A glutamate stands out at this site on the Blochmannia sulfurtransferase, a negative charge sharing a helix with methionine, phenylalanine and tyrosine. The binder is an antibody Fv. All structures are modeled, and the effects on binding are estimates that no experiment has tested.

Target: MNQDKTNIITDLNGYLINTQDWNEKIAIKLAQSEGIILNSIHWKIIYFVRMFYQEYSMFPKIQTLINIIATQHNQKKGNSRYLIQLFPKKSVAQQIAKIAGLPKPKKCL

Starting antibody: VH: QVQLVESGGGVVKPGGSLRVSCVVSGFTFLISIMHWVRQAPGKGLEWVSSILALGGYTNYAESVKGRFTISRDNAKNSLYLQMNSLRAEDTAVYYCARVNPGKGGYPVLDPWGQGTLVTVSS VL: QAVVTQPPSVSGAPGQRVIISCTGSGSNILRGNSVHWYQQLPGTAPKLLIYGNNKRASGVPDRFSGSKSGTSASLAITGLQAEDEADYYCQSYLKGNPAVFGGGTKLTVL

In silico complex, binder last:
């Protein structure tokens, strides 16, 4: 008898309803629904944004994410163009928040 | 090799001021969130203050708010805690610690420095 | 406001199992937040031991394990060894206080 799988329940805009249910398996599924296959730099950004939100209850400024790419991956790719390649929908912050299992960003630090 | 080295501890009278420092190496300081945590002699750990990556946002425990100022000099890989209006209850070993998101993105403190002792006495 | 409570001490003989509890009171500090554990050997700085309730930090033996249920978390140490004698702190977090520590537990190895 197959056991029922845990449903990923999002709102109409794709945000995880129970943010405390988030794990890496759920993140992969949320990313797939956004057309993204997560690589190592995606994960660095996702983990940073989750940590940042847990500490400040806010989303980091886009410039902080650009600095992560520049210092933790490739200095020449530390720019908004490459960040958009990683998260290609309009509002990069919203796309990251969806995949990271966080609320819709309102104001950034 | 990641290192955090605190300095600037010493003996100071109540009402006095002291600045402690933490010099870091072996990781990218610019993007790191940093904390000060203190431990009174024979007591437990108490969070004191945090400073955001890049340095824009700071936060303080209620017991030190208005008296202590956390700051960073990203060019010197240095974190500071300026302590004013010191009281006897501020006597403690002061540790700096890096926030490391680990797997899952948890804001854990790893690693910690060795600490620097601040003694406030008459 | 919210308090995280640990027993002040526990003891065990070599080879035994000990459990150190971490209990939250007040708001929803442990109910909705992860718990981390730090080991502080005598005369040294704290070191990350367990994070995210049950994940071992790099280099931590598998005889250390963590768990969380409701408003309570536990650190279990099996196969107790003399070098495990230390102070152990649980830590969680609240909005406005990113590091709420328990009072610490002194583990004595008999």
């Amino acid at each position: 008898m197959n056991q029922d799988k845990t449903n990923i329940i999002t709102d109409l805009n794709g945000y995880l309803i129970n943010t405390q249910d988030w794990n890496e398996k759920i993140a992969i599924k949320l990313a797939q629904s956004e057309g993204i296959i997560l690589n190592s730099i995606h994960w660095k950004i996702i983990y940073f944004v989750r940590m940042f939100y847990q500490e400040y209850s806010m989303f980091p400024k886009i410039q902080t994410l650009i600095n992560i790419i520049a210092t933790q991956h490739n200095q020449k790719k530390g720019n908004s163009r490459y960040l958009i390649q990683l998260f290609p929908k309009k509002s990069v912050a919203q796309q990251i928040a969806k995949i990271a299992g966080l609320p819709k960003p309102k104001k950034c630090l | 090799q990641v290192q955090l080295v605190e300095s600037g501890g010493g003996v100071v009278k109540p009402g006095g001021s002291l600045r402690v420092s933490c010099v870091v190496s072996g990781f990218t300081f610019l993007i790191s969130i940093m904390h000060w945590v203190r431990q009174a002699p024979g007591k437990g750990l108490e969070w004191v203050s945090s400073i955001l990556a890049l340095g824009g946002y700071t936060n303080y425990a209620e017991s030190v708010k208005g008296r202590f100022t956390i700051s960073r000099d990203n060019a010197k890989n240095s974190l500071y805690l300026q302590m004013n209006s010191l009281r006897a209850e501020d006597t403690a070993v002061y540790y700096c610690a890096r926030v490391n998101p680990g797997k899952g993105g948890y804001p854990v403190l790893d690693p910690w420095g060795q600490g620097t002792l601040v003694t406030v006495s008459s | 406001q919210a308090v995280v409570t640990q027993p002040p001490s526990v003891s065990g003989a070599p080879g035994q199992r000990v459990i150190i509890s971490c209990t939250g009171s007040g708001s929803n500090i442990l109910r909705g937040n992860s718990v981390h554990w730090y080991q502080q050997l005598p005369g040294t700085a704290p070191k990350l031991l367990i994070y995210g309730n049950n994940k071992r930090a790099s280099g931590v033996p598998d005889r250390f394990s963590g768990s969380k249920s409701g408003t309570s978390a536990s650190l279990a140490i099996t196969g107790l060894q003399a070098e495990d004698e230390a102070d152990y702190y649980c830590q969680s977090y609240l909005k406005g206080n990113p590091a709420v520590f328990g009072g610490g537990t002194k583990l004595t190895v008999l």

H: and L: mark heavy- and light-chain residues, numbered sequentially along each chain, and unprefixed residues belong to the target. The glutamate, E55, initially hydrogen-bonds to H:H35. Each design mutates the working design, the best one so far.

## Design 1: CDR-H3 and CDR-L1

H:G105N/L:G32D is predicted to be very harmful. H:G105 in CDR-H3 makes backbone hydrogen bonds to M51 and Q54, while L:G32 only grazes Q20. The mutant cannot be placed reliably. Glycine allows close approaches that a side chain might obstruct, but either mutation could be responsible.

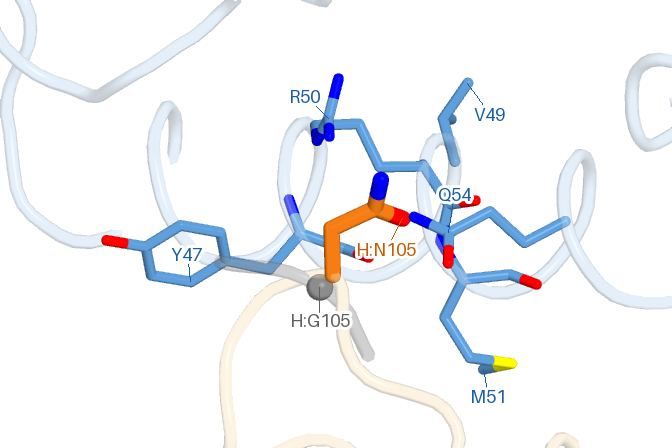
H:G105N laid onto the earlier pose near Y47, R50, M51 and Q54, with the old residue gray, the new one orange and the target blue. These views use one predicted model apiece and draw its polar contacts as dashes; some don't hold up in repeat predictions, and the text doesn't count them.

## Design 2: Smaller side chains

H:G105A/L:Y93N scores far below the working design. L:Y93 in CDR-L3 lies against Q54 and hydrogen-bonds to its backbone, a reach asparagine may lack. Alanine adds just a methyl at H:105. With the binding geometry uncertain, the two effects cannot be separated.

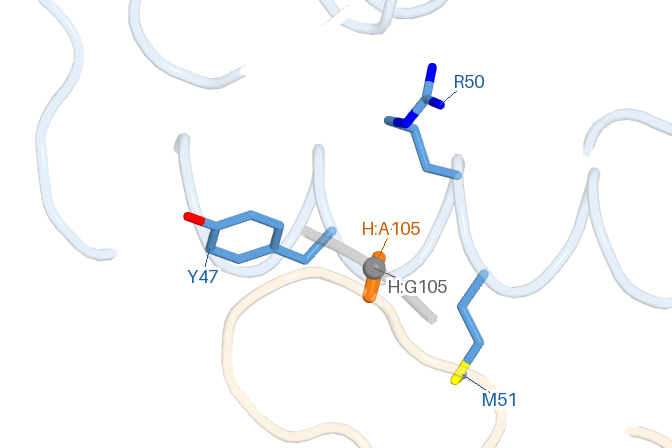
H:G105A beside Y47, R50 and M51.

## Design 3: A lysine and an aspartate

H:L30K/L:Y93D comes out far behind in the prediction. H:L30 in CDR-H1 has no lasting target contact, making the lost tyrosine the likelier cause. Aspartate also brings negative charge near E55, though no dependable model confirms repulsion.

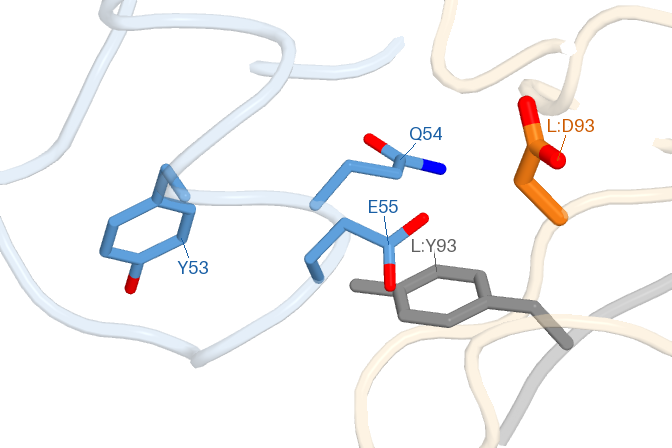
L:Y93D near Y53, Q54 and E55.

## Design 4: All three heavy-chain loops

For H:I31E/H:S50N/H:P101W, the prediction is a large loss. H:I31 rests against N67, I68 and Q72, H:S50 in CDR-H2 skims E55 and Y56, and H:P101 in CDR-H3 meets M51. Charge beside I68 or bulk beside M51 could each disrupt the fit, and the resulting complex is too uncertain to tell.

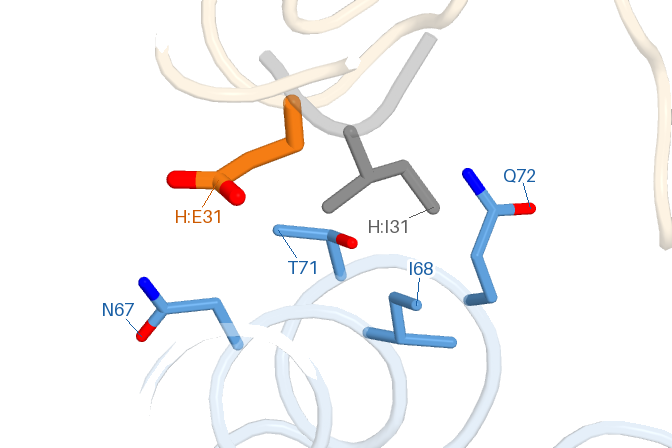
H:I31E among N67, I68, T71 and Q72.

## Design 5: Leucine in CDR-H3

H:G102L is predicted to do great harm. The glycine has only a glancing contact with Y47, yet its replacement leaves no convincing complex. The loop may need glycine's flexibility or small size here.

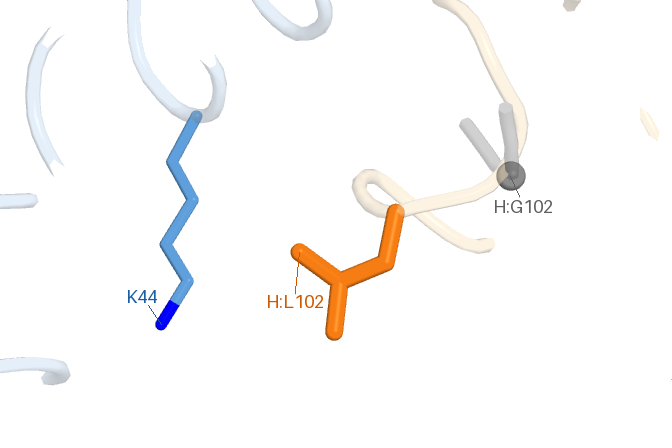
H:G102L near K44.

## Design 6: The positions facing Q54

H:G105D/L:Y93W falls far behind in the prediction, with no trustworthy placement. Aspartate adds charge where the backbone bonds to M51 and Q54, and tryptophan removes the tyrosine hydroxyl. Every H:G105 replacement fares badly, but each accompanies another mutation.

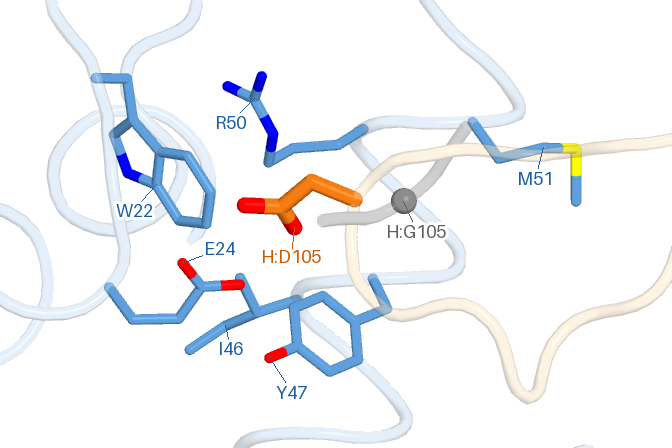
H:G105D laid onto the earlier pose, near E24, Y47, R50 and M51.

## Design 7: Alanine at H:101

H:P101A scores below the working design. Alanine offers M51 less nonpolar surface than proline and relaxes the backbone. Either change might matter, and the mutant's orientation is unresolved.

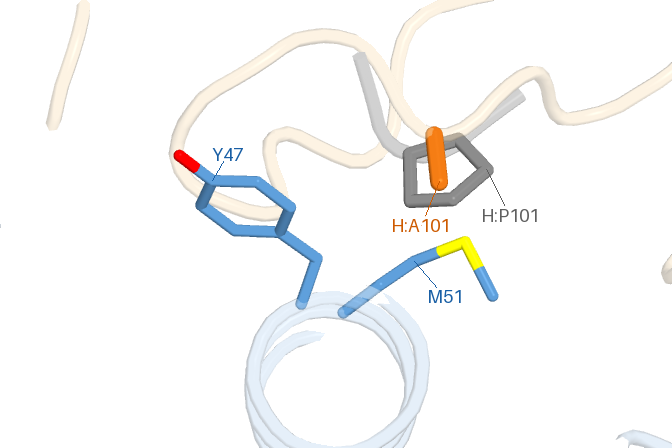
H:P101A beside Y47 and M51.

## Design 8: Aspartate in CDR-H2

H:Y57D is predicted to be strongly harmful. The tyrosine lies against Y56 and L109, surfaces that suit an aromatic ring. A short, charged side chain probably covers them poorly, and no clear binding mode emerges.

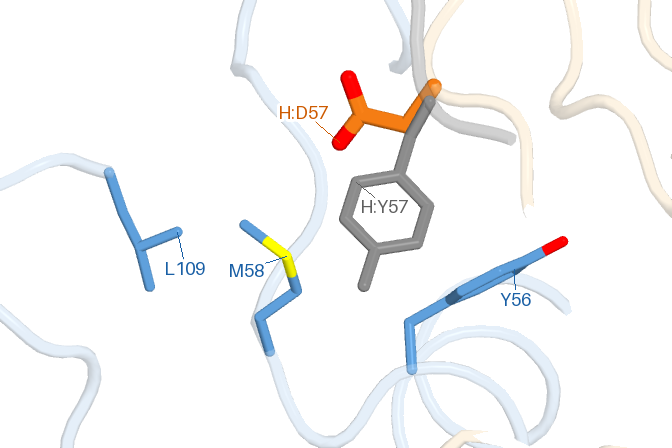
H:Y57D near Y56, M58 and L109.

## Design 9: CDR-H2 and CDR-L1

H:S50H/L:I29T comes out ahead in the prediction and becomes the working design. Where serine hardly reached E55 and Y56, histidine presses against both and hydrogen-bonds to E55. Its ring can both cover surface and donate to a carboxylate. H:I33 and H:P107 also gain contact with E55, while L:Y93 loses its hydrogen bond and close fit with Q54.

L:29 makes no sustained target contact before or after, so histidine is the likelier contributor, although it is not tested alone.

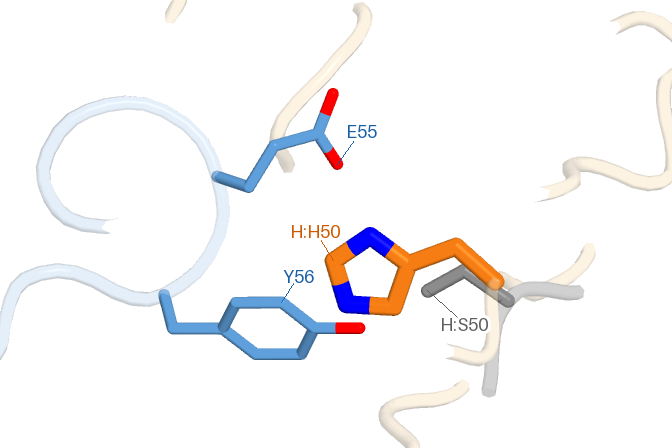
H:S50H beside E55 and Y56.

## Design 10: CDR-H2 and CDR-L3

H:Y57M/L:P98D scores far below the new working design. H:Y57 now contacts F52, Y56 and M58, with a backbone hydrogen bond to Y56, and L:P98 rests on E55. Losing the aromatic ring or putting an acid beside E55 could explain the drop, but the mutant's placement is unreliable.

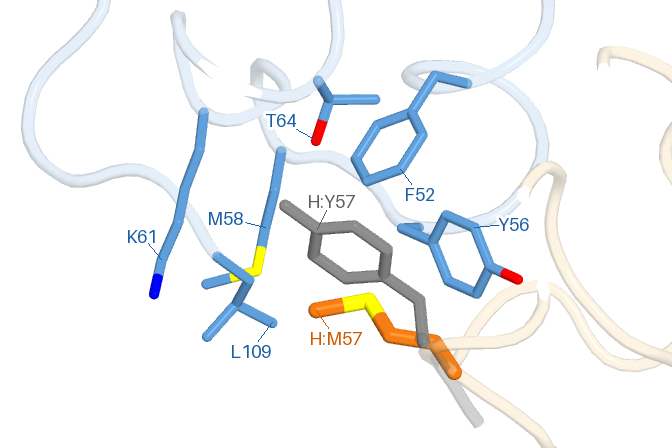
H:Y57M near F52, Y56, M58 and K61.

## Design 11: Tyrosine, methionine and lysine

The prediction puts H:L52Y/H:N59M/L:P98K far behind, and the antibody shifts on the target. H:L52 contacts F52 and bonds through its backbone to Y56, whereas the larger tyrosine meets M51, Q54 and E55. H:59 loses its light touch on E55 and Y56, and the lysine at L:98 forms no stable contact despite its complementary charge.

The H:H35 bond to E55 also disappears, as do the contacts of H:I31 with I68 and H:I33 with Y56. This widespread loss probably accounts for the result.

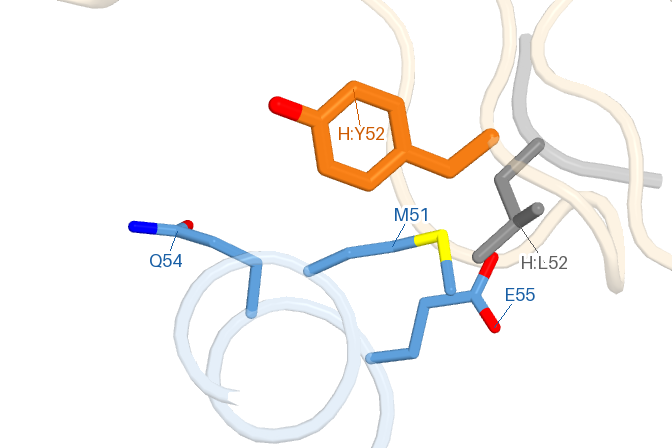
H:L52Y near M51, Q54 and E55, with the old binder laid onto the new pose.

## Design 12: Valine at H:101

H:P101V is predicted to be very harmful. Proline now only brushes M51, and the valine mutant has no well-defined position on the target. So light a contact does not explain the loss, which may involve loop shape.

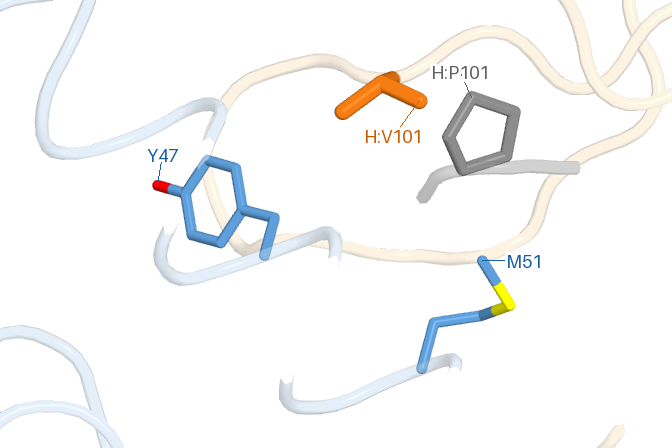
H:P101V beside Y47 and M51.

## Design 13: Isoleucine in CDR-L3

L:Y93I scores above the working design and is carried forward. The tyrosine has retained only marginal contact with Q54, while isoleucine fits against it, plausibly because a compact nonpolar side chain suits glutamine's aliphatic portion. The predicted gain comes despite H:G104 losing its backbone bond to R50.

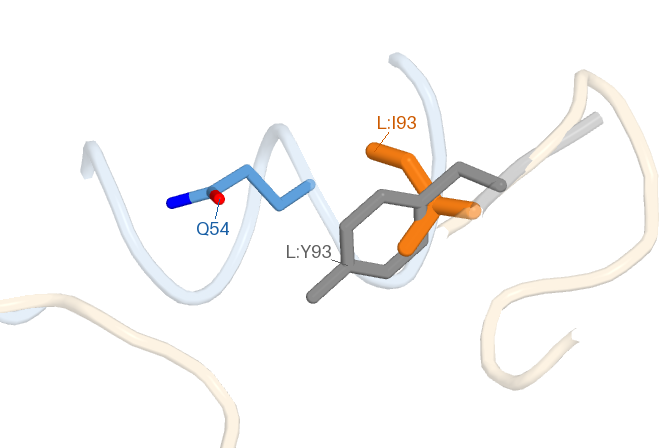
L:Y93I beside Q54.

## Design 14: Isoleucine and lysine

H:Y57I/L:P98K comes out far behind in the prediction. Besides its contacts with F52, Y56 and M58, H:Y57 now hydrogen-bonds to the K61 backbone, which an isoleucine side chain cannot do. Lysine replaces the proline against E55. No credible complex remains to apportion the loss.

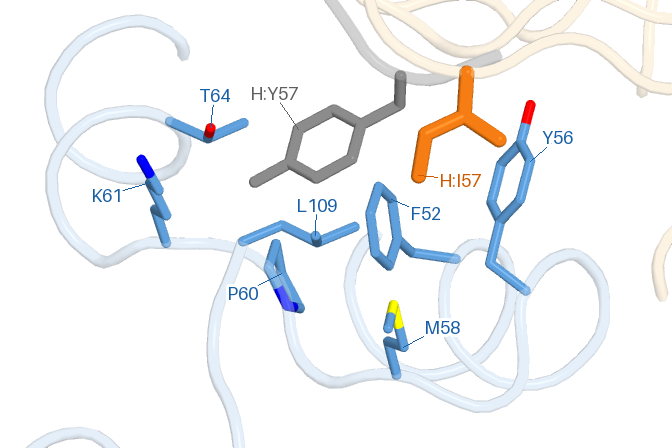
H:Y57I near F52, Y56, M58 and K61.

## Design 15: CDR-H1 and CDR-H2

H:L30T/H:I51Y is predicted to be highly harmful, leaving the binding mode uncertain. H:L30 merely grazes T71, as H:I51 does Y56. These contacts do not explain the outcome, though tyrosine's bulk might distort CDR-H2.

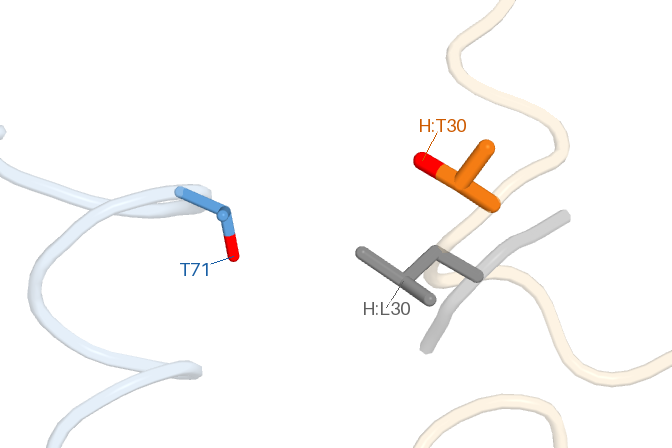
H:L30T near T71.

## Design 16: Three positions in CDR-H3

H:P101V/H:Y106H/H:P107S is predicted to be helpful and becomes the working design. Valine meets both Y47 and M51, where proline only brushed M51. Histidine, like the tyrosine before it, scarcely contacts Q54. H:P107 lay against Q54 and E55, while serine contacts M51 and Q54, bonding to Q54 through its backbone and to E55 through its side chain. Proline has neither a backbone NH nor a hydroxyl to offer.

H:I33 gains contact with M51, H:V99 with E55, and H:G104 bonds to E24. The backbone bonds from H:G105 to M51 and L:G32 to Q20 are lost. Since H:P101V alone scores poorly in design 12, its effect apparently depends on its surroundings, and no single mutation can take the credit.

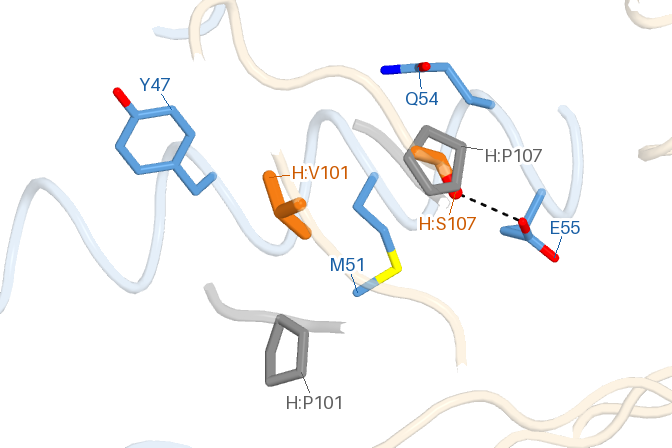
H:P107S and H:P101V beside Y47, M51, Q54 and E55.

## What the predictions favor

Design 16 is the best overall, scoring far above the start with a confidently modeled interface. It carries H:S50H/H:P101V/H:Y106H/H:P107S/L:I29T/L:Y93I.

Final antibody: VH: QVQLVESGGGVVKPGGSLRVSCVVSGFTFLISIMHWVRQAPGKGLEWVSHILALGGYTNYAESVKGRFTISRDNAKNSLYLQMNSLRAEDTAVYYCARVNVGKGGHSVLDPWGQGTLVTVSS VL: QAVVTQPPSVSGAPGQRVIISCTGSGSNTLRGNSVHWYQQLPGTAPKLLIYGNNKRASGVPDRFSGSKSGTSASLAITGLQAEDEADYYCQSILKGNPAVFGGGTKLTVL

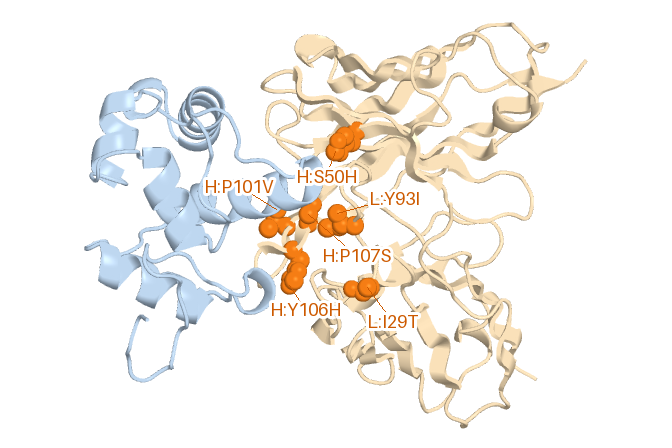
The final complex, with the target pale blue, the antibody pale orange and the mutated side chains as orange spheres.

The predictions favor surrounding E55 with hydrogen-bond donors, here H:H35, H:H50 and H:S107. Nonpolar side chains suit the neighboring surfaces: H:I33, H:V99 and H:V101 at M51, H:L52 at F48 and F52, H:I31 and H:L54 at I68, and L:I93 at Q54. H:Y57 supplies a ring for F52 and Y56 and a hydroxyl for the K61 backbone.

They also favor keeping the CDR-H3 glycines, with H:G104 bonding to E24 and R50 and H:G105 to Q54. Avoid replacing H:G102 or H:Y57, or changing H:P101 alone. Charges at L:93 or L:98 appear only in poorly scoring combinations, even when the charge complements E55.